Scientist: The target is a barstar-type barnase inhibitor from Mucilaginibacter gotjawali. Its sequence is: MEMNRIRFEETPRLYNPSLAFVAHLSGVTNKETLLSTLCKELKFPNYFGFNWDALYDLLRDFDWIKERRIVLVHDTLPILDYENLYTYVEILYDSVYDWKDDENHYLEVVFPKDCESIVKEILDNKINPAL

The starting antibody Fv is: VH: EVQLVESGGGLVQPGGSLRLSCAASGFTISKYRMHWVRQAPGKGLEWVASISLDLDTIYYADSVKGRFTISADTSKNTAYLQMNSLRAEDTAVYYCARFILKVAGAGITYSAYWGQGTLVTVSS VL: DIQMTQSPSSLSASVGDRVTITCRASQSISNKLAWYQQKPGKAPKLLIYSADTLESGVPSRFSGSRSGTDFTLTISSLQPEDFATYYCQQEPFGKTPTTFGQGTKVEIK

This is the structural model for those sequences.
């Protein structure tokens, strides 16, 4: 149950659960487009700084969103170099699991099923880093 | 397309200083991790330092910590290696490099771009 | 910190020979290993990445394989232009810095 907050779907673009704020990302090919698309789809406030630290902070806030359940769906995995993809997935993982059950929101993240091995490689390396 | 051109090498006495430059073209250095790799005469490749302005991270090999400083100037699209307290064992050809492991869909690609190197000789 | 131990340090072989070079990582690096060829006076040239994926434009006589932390570069039929020094590199991934093996000089008899 706990691991179902990070999901892998065969057809992410069709993942639209009711009673949730659902944001869809597709066609992302660099960090700048990733951050601008997140800003648009998650309706970030105008003080968003367009960097990883700013993303980290806003994914723990969501005070501008009324729905308790917030779902970020990657219709396609962002095309990034490995270090930036690692950073992005790390931020998402930490954000998903930093929300507690008794808080005003919680975050779920969806990735394409065919990217599961790459995303899980990053998650495994984050949790059990090589020495 | 992608080109890396090192400069600033030369002869210097032990204890001296040099600053190496790596002029990049065909990409924006603020978006990628840049590396310095050196090769002593007749020896192997040794990674020296790396910088990512995008990730705000800098790493150094133990052999150069406290003596070398890596930096970059985005307005000139150039990376630098400031080398202080130079020793004879720092004598090497210094390469600037860009190593990218890129993820696209379910696939991973790796690319490596190297400059032609600049010689640093530390000798009395 | 991860060390890459490469062997042999040098070898001599004849044109047409099968040549095998090994590289051992001191810890798991997944498949994040590259192979380079370097000729005198030149920058290294990428041959193989992700342990077994051939770089574009590299002859098919070059191949790579992995068994755990042991990695192998094979030249199936050595050619005169393959005289060079070969290096393995731990590809940067996550927060792990890159490192290189000590090199293997291949000399043609």
């Amino acid at each position: 149950m706990e691991m179902n907050r990070i999901r892998f779907e065969e057809t992410p673009r069709l993942y639209n659960p009711s009673l949730a704020f659902v944001a869809h990302l597709s066609g992302v090919t660099n960090k700048e487009t990733l951050l601008s698309t997140l800003c648009k789809e998650l309706k970030f406030p105008n003080y968003f700084g367009f960097n990883w630290d700013a993303l980290y902070d806003l994914l723990r806030d969501f005070d501008w969103i009324k729905e308790r359940r917030i779902v970020l769906v990657h219709d396609t995995l962002p095309i990034l170099d490995y270090e930036n993809l690692y950073t992005y997935v790390e931020i998402l993982y930490d954000s998903v699991y930093d929300w507690k059950d008794d808080e005003n929101h919680y975050l779920e993240v969806v990735f394409p099923k065919d990217c599961e091995s790459i995303v899980k490689e990053i998650l495994d390396n984050k949790i059990n880093p090589a020495l | 397309e992608v080109q890396l051109v090192e400069s600033g090498g030369g002869l210097v006495q032990p204890g001296g200083s040099l600053r190496l430059s790596c002029a990049a073209s065909g990409f924006t250095i603020s978006k990628y991790r840049m590396h310095w790799v050196r090769q002593a005469p007749g020896k192997g490749l040794e990674w020296v330092a790396s910088i990512s302005l995008d990730l705000d991270t800098i790493y150094y090999a133990d052999s150069v910590k406290g003596r070398f400083t890596i930096s970059a100037d985005t307005s000139k699209n150039t990376a630098y290696l400031q080398m202080n307290s130079l020793r004879a064992e720092d004598t090497a050809v210094y390469y600037c490099a860009r190593f990218i492991l890129k993820v696209a869909g379910a696939g991973i690609t790796y690319s490596a771009y190297w400059g032609q190197g600049t010689l640093v000789t530390v000798s009395s | 910190d991860i060390q890459m131990t490469q062997s042999p340090s040098s070898l001599s072989a004849s044109v047409g020979d099968r040549v095998t070079i090994t590289c051992r990582a001191s810890q798991s690096i997944s498949n994040k290993l590259a192979w380079y060829q370097q000729k005198p006076g030149k920058a290294p040239k990428l041959l193989i990445y992700s342990a077994d994926t051939l770089e574009s434009g590299v002859p098919s006589r070059f191949s790579g394989s992995r068994s755990g932390t042991d990695f192998t570069l094979t030249i199936s039929s050595l050619q005169p232009e393959d005289f060079a020094t070969y290096y393995c590199q731990q590809e940067p991934f996550g927060k792990t810095p890159t490192t290189f093996g000590q090199g293997t000089k291949v000399e043609i008899k």

Where does it sit?

Colleague: On a largely helical surface and the adjoining loop, Leu77 to Asp81. Binder residues carry HC or LC for heavy or light chain, unprefixed residues are the target's, and numbering runs sequentially along each chain. All structures and binding outcomes here are computed, not measured.

Scientist: HC Arg33 packs against Glu83 and forms a salt bridge with it. What does HC Arg33→Gln do?

Colleague: It is predicted to weaken binding sharply, leaving no reliable pose. Glutamine is shorter and neutral, so losing the charge pair is the likely cause.

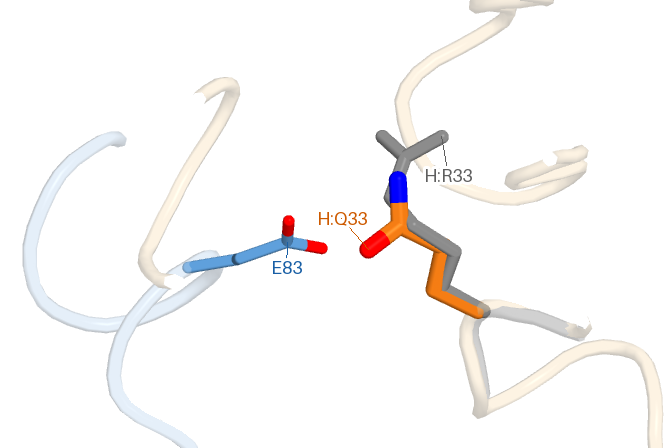
HC Arg33→Gln overlaid on the earlier pose near Glu83, with the old side chain gray, the new one orange and target residues blue. Dashes in these pictures mark polar contacts in a single prediction; a bond that most other predictions lack is treated as absent in the text.

Scientist: LC Lys95 pairs with Glu90. What about LC Lys95→Arg?

Colleague: Predicted binding is essentially unchanged. Arginine keeps the salt bridge, so either cation seems to serve. The starting design remains the incumbent, our best so far.

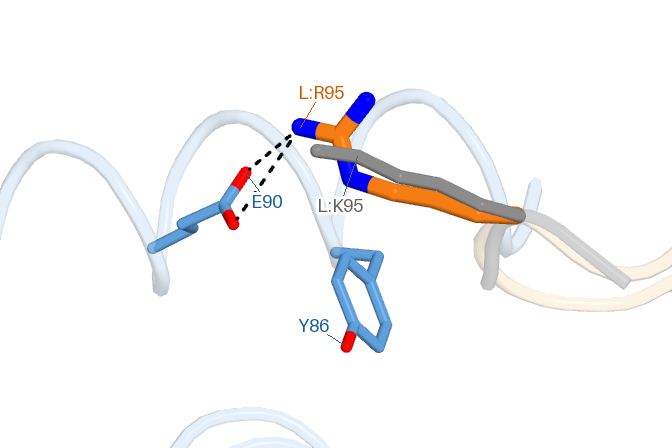
LC Lys95→Arg with Tyr86 and Glu90.

Scientist: And HC Lys31→Asn, where the lysine makes a salt bridge to Glu32?

Colleague: The modelled interaction gets much weaker, with no trustworthy placement. Asparagine probably lacks the reach and charge to hold that glutamate.

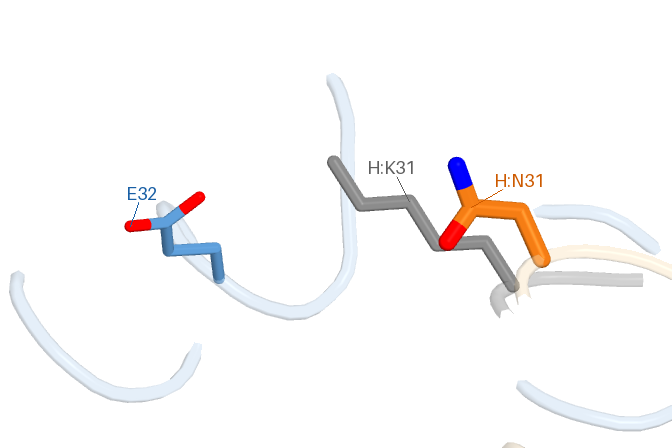
HC Lys31→Asn with Glu32.

Scientist: HC Leu101 rests on Tyr82, and their backbones share a hydrogen bond. How does HC Leu101→Pro fare?

Colleague: Predicted binding falls steeply, and the pose becomes uncertain. Proline has no amide hydrogen and restricts the backbone, which could disrupt that pairing.

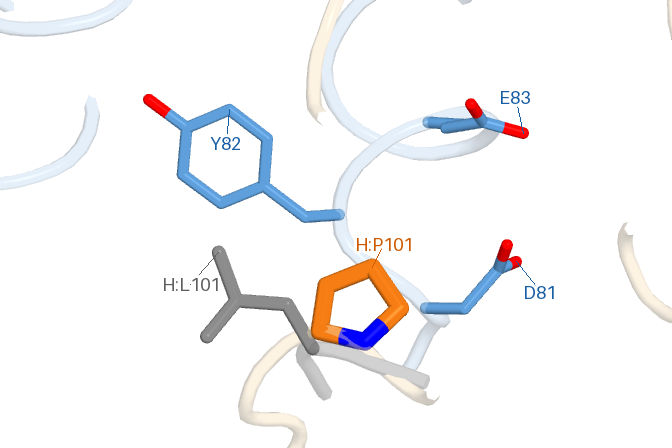
HC Leu101→Pro overlaid on the earlier pose near Asp81, Tyr82 and Glu83.

Scientist: HC Asp54 meets the target's Lys31 through packing, a salt bridge and a backbone hydrogen bond, and also hydrogen-bonds to Asn84. What happens with HC Asp54→Gly?

Colleague: This variant is predicted to weaken binding greatly, and no dependable pose emerges. Glycine removes the carboxylate and may also loosen the loop.

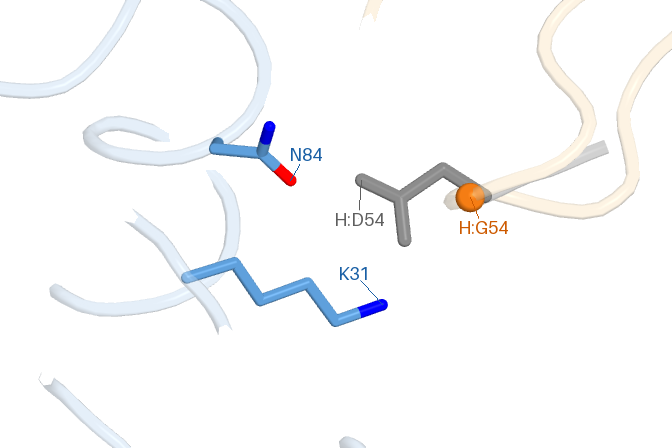
HC Asp54→Gly with the target's Lys31 and Asn84.

Scientist: HC Gly107 grazes Ile118, and LC Phe93 lies against Tyr82. What about HC Gly107→Tyr with LC Phe93→Asp?

Colleague: The modelled interaction gets stronger, making this the incumbent. The new residues keep much the same contacts, while the backbone hydrogen bond from HC Asp54 to Lys31 disappears, as does the bond from LC Ser30 to Glu121. That doesn't explain the gain, and neither replacement can be credited alone.

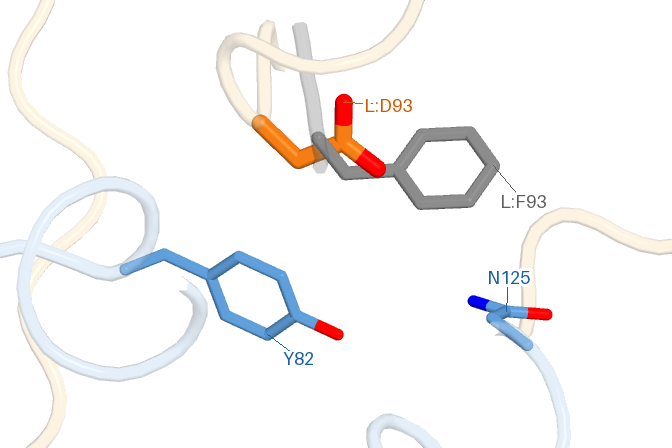
LC Phe93→Asp with Tyr82 and Asn125.

Scientist: HC Lys102 now contacts Ile79 and Asp81, and LC Asp93 contacts Tyr82. Suppose we combine HC Lys102→Gly with the reversion LC Asp93→Phe?

Colleague: Binding is predicted to weaken drastically, with no settled pose. Glycine might make the HC loop too flexible, but the reversion could also contribute.

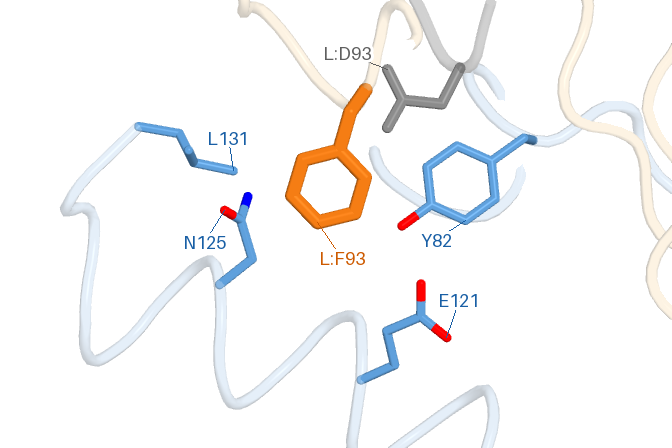
LC Asp93→Phe with Tyr82, Glu121, Asn125 and Leu131.

Scientist: HC Arg33 bridges to Glu83, and HC Leu55 presses against that same residue. What do HC Arg33→Val and HC Leu55→Ile do together?

Colleague: The modelled interaction gets far weaker and the placement is unreliable. As with glutamine, I suspect the missing charge at HC position 33, though the isoleucine's effect can't be separated.

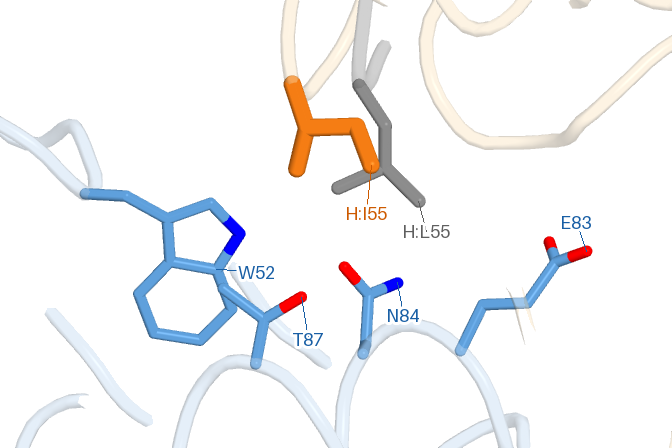
HC Leu55→Ile with Trp52, Glu83, Asn84 and Thr87.

Scientist: What about HC Lys102→Ile alone, replacing the lysine that touches Ile79 and Asp81?

Colleague: It is predicted to strengthen binding and joins the incumbent. Isoleucine packs only against Asp81, so a positive charge appears unnecessary. Its branched side chain may steady the loop where glycine would not.

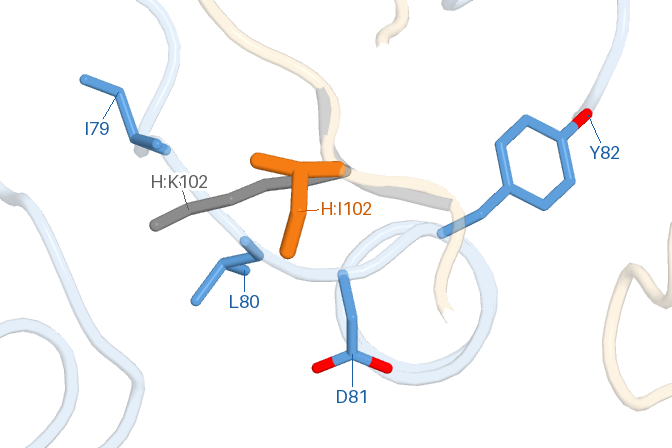
HC Lys102→Ile with Ile79, Leu80, Asp81 and Tyr82.

Scientist: In this incumbent, HC Ile108 leans on Tyr82. How about HC Ile108→Arg?

Colleague: The modelled interaction gets weaker. Arginine gains a salt bridge to Glu121, HC Asp54 recovers its backbone bond to Lys31, and HC Leu55 packs against Asn84. Those apparently don't repay the lost hydrophobic contact.

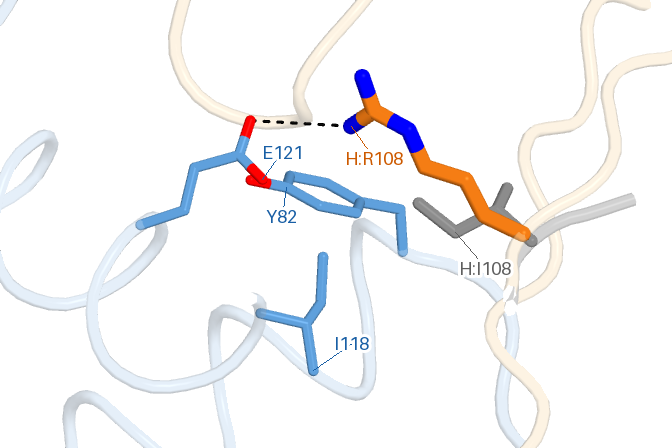
HC Ile108→Arg with Tyr82, Ile118 and Glu121.

Scientist: HC Val103 nestles among Tyr82, Leu85 and Ile118, with a backbone-to-backbone hydrogen bond to Leu80. And HC Val103→Ile?

Colleague: Predicted binding is much weaker. All those contacts persist, so they don't explain it. Perhaps the pocket is too snug for an extra methyl group.

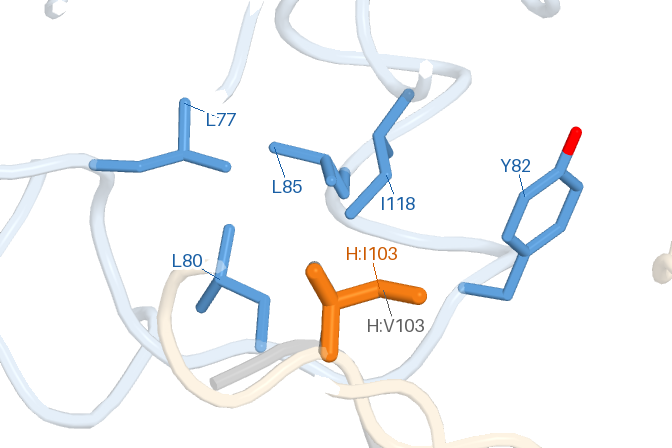
HC Val103→Ile with Leu77, Leu80, Tyr82, Leu85 and Ile118.

Scientist: LC Ser30 only brushes Glu121. What does LC Ser30→Tyr give?

Colleague: The modelled interaction holds about steady, so the incumbent stays. Tyrosine lies against Glu121 and Asn125, but covering that polar surface seems to add little.

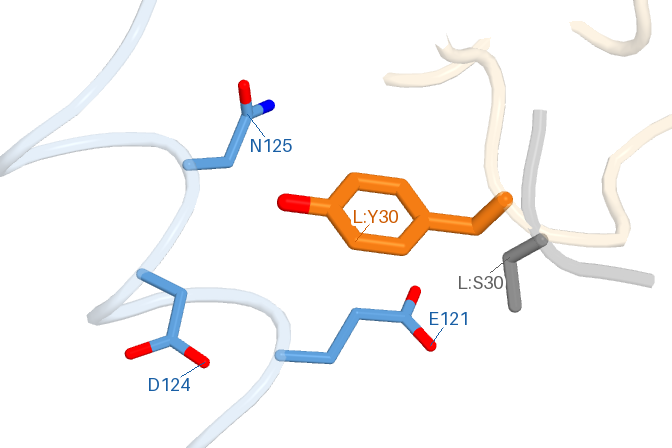
LC Ser30→Tyr with Glu121, Asp124 and Asn125.

Scientist: LC Pro92 has no consistent target contact. What about LC Pro92→Phe?

Colleague: This replacement is predicted to strengthen binding and is carried forward. Phenylalanine just grazes Glu83, while HC Leu55 gains packing against Asn84. The benefit may be indirect, through a change in how the loops sit.

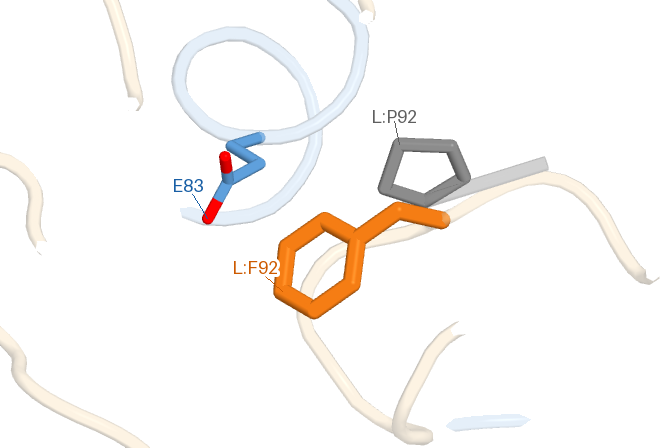
LC Pro92→Phe with Glu83.

Scientist: HC Ala106 lightly touches Asp114, Cys115 and Ile118. How does HC Ala106→Leu compare?

Colleague: Here the modelled interaction gets weaker. Leucine packs against Asp114, but HC Val103 loses contact with Ile118. The added bulk may nudge the loop out of its hydrophobic seat.

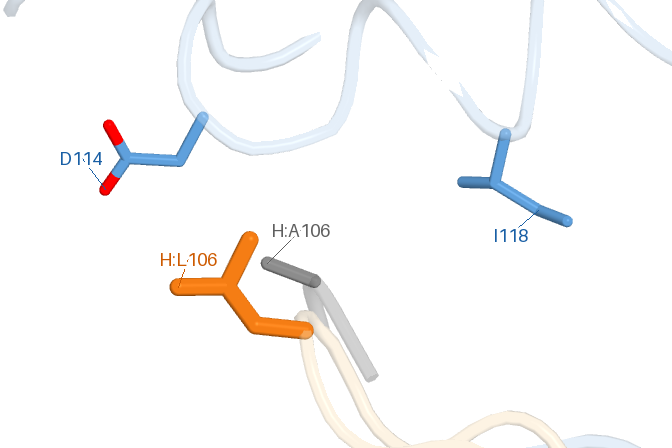
HC Ala106→Leu with Asp114 and Ile118.

Scientist: And LC Pro97→Ala, where the proline makes no lasting target contact?

Colleague: Predicted binding hardly moves, and the incumbent stands. Alanine makes none either, which may be why it matters so little.

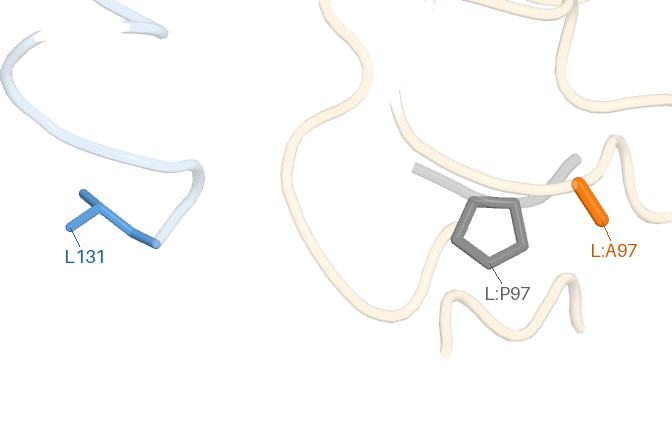
LC Pro97→Ala with Leu131.

Scientist: LC Asp93 touches Tyr82, while LC Lys95 rests on Tyr86 and pairs with Glu90. What about LC Asp93→Leu plus LC Lys95→Arg?

Colleague: The modelled interaction is comparable, so neither is kept. Arginine preserves both contacts, but leucine has no steady partner. HC Ile102 picks up packing on Asp81 in this comparison, and HC Leu55 loses Asn84. Aspartate seems dispensable at LC position 93, at least in this combination.

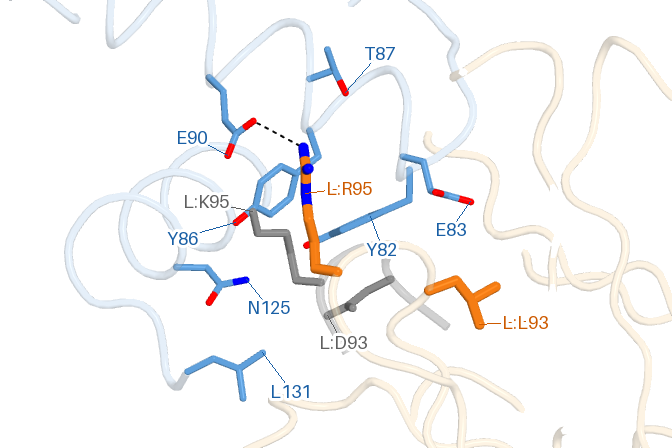
LC Lys95→Arg and LC Asp93→Leu with Tyr82, Tyr86 and Glu90 among the surrounding residues.

Scientist: LC Gln27 skims Ala130, and LC Thr96 has no regular partner. What follows from LC Gln27→Ile with LC Thr96→Ser?

Colleague: Binding is predicted to stay about level. Isoleucine packs against Leu131 and serine brushes it, while HC Leu55 loses Asn84. The target's terminal residue may be too mobile to offer much grip.

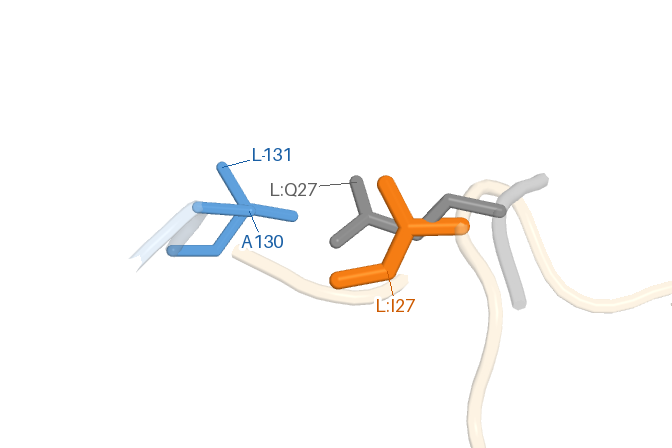
LC Gln27→Ile with Ala130 and Leu131.

Scientist: Which design comes out best overall?

Colleague: The incumbent carrying HC Lys102→Ile, HC Gly107→Tyr, LC Pro92→Phe and LC Phe93→Asp. It has a confidently modelled interface and is predicted to bind far more strongly than the start. Its sequence is: VH: EVQLVESGGGLVQPGGSLRLSCAASGFTISKYRMHWVRQAPGKGLEWVASISLDLDTIYYADSVKGRFTISADTSKNTAYLQMNSLRAEDTAVYYCARFILIVAGAYITYSAYWGQGTLVTVSS VL: DIQMTQSPSSLSASVGDRVTITCRASQSISNKLAWYQQKPGKAPKLLIYSADTLESGVPSRFSGSRSGTDFTLTISSLQPEDFATYYCQQEFDGKTPTTFGQGTKVEIK

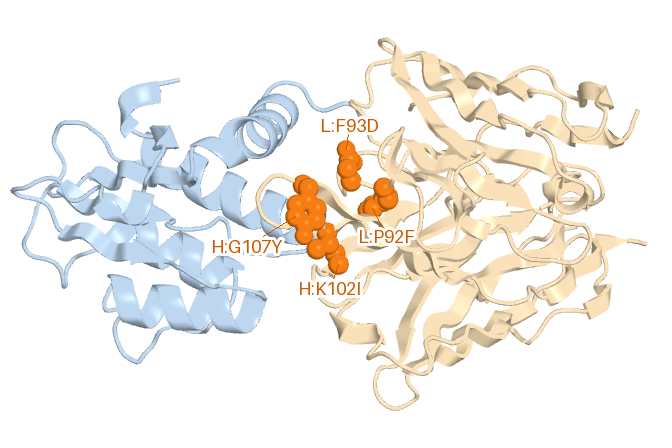
The final complex, with the target pale blue, the binder pale orange and side chains that differ from the start as orange spheres.

Scientist: So what does this target want from a binder?

Colleague: The predictions favor a closely fitted hydrophobic center. HC Leu101 and HC Val103 pair with the backbones of Tyr82 and Leu80, with the valine fitting among Tyr82, Leu85 and Ile118. Isoleucine suits HC positions 102 and 108, alanine suits HC position 106, and phenylalanine suits LC position 92.

Around that center, they favor complementary charges: HC Arg33 for Glu83, HC Asp54 for Lys31 and Asn84, and lysine or arginine at LC position 95 for Glu90. HC Lys31 is worth keeping, although its salt bridge isn't evident in the final model. LC Lys32 contacts Tyr82 and Glu121 but is untested.

They argue against removing the HC charges at positions 31, 33 and 54, putting proline at HC position 101, enlarging HC Val103 or HC Ala106, or trading HC Ile108 for a salt bridge. Extra contacts at the LC rim bring little predicted benefit.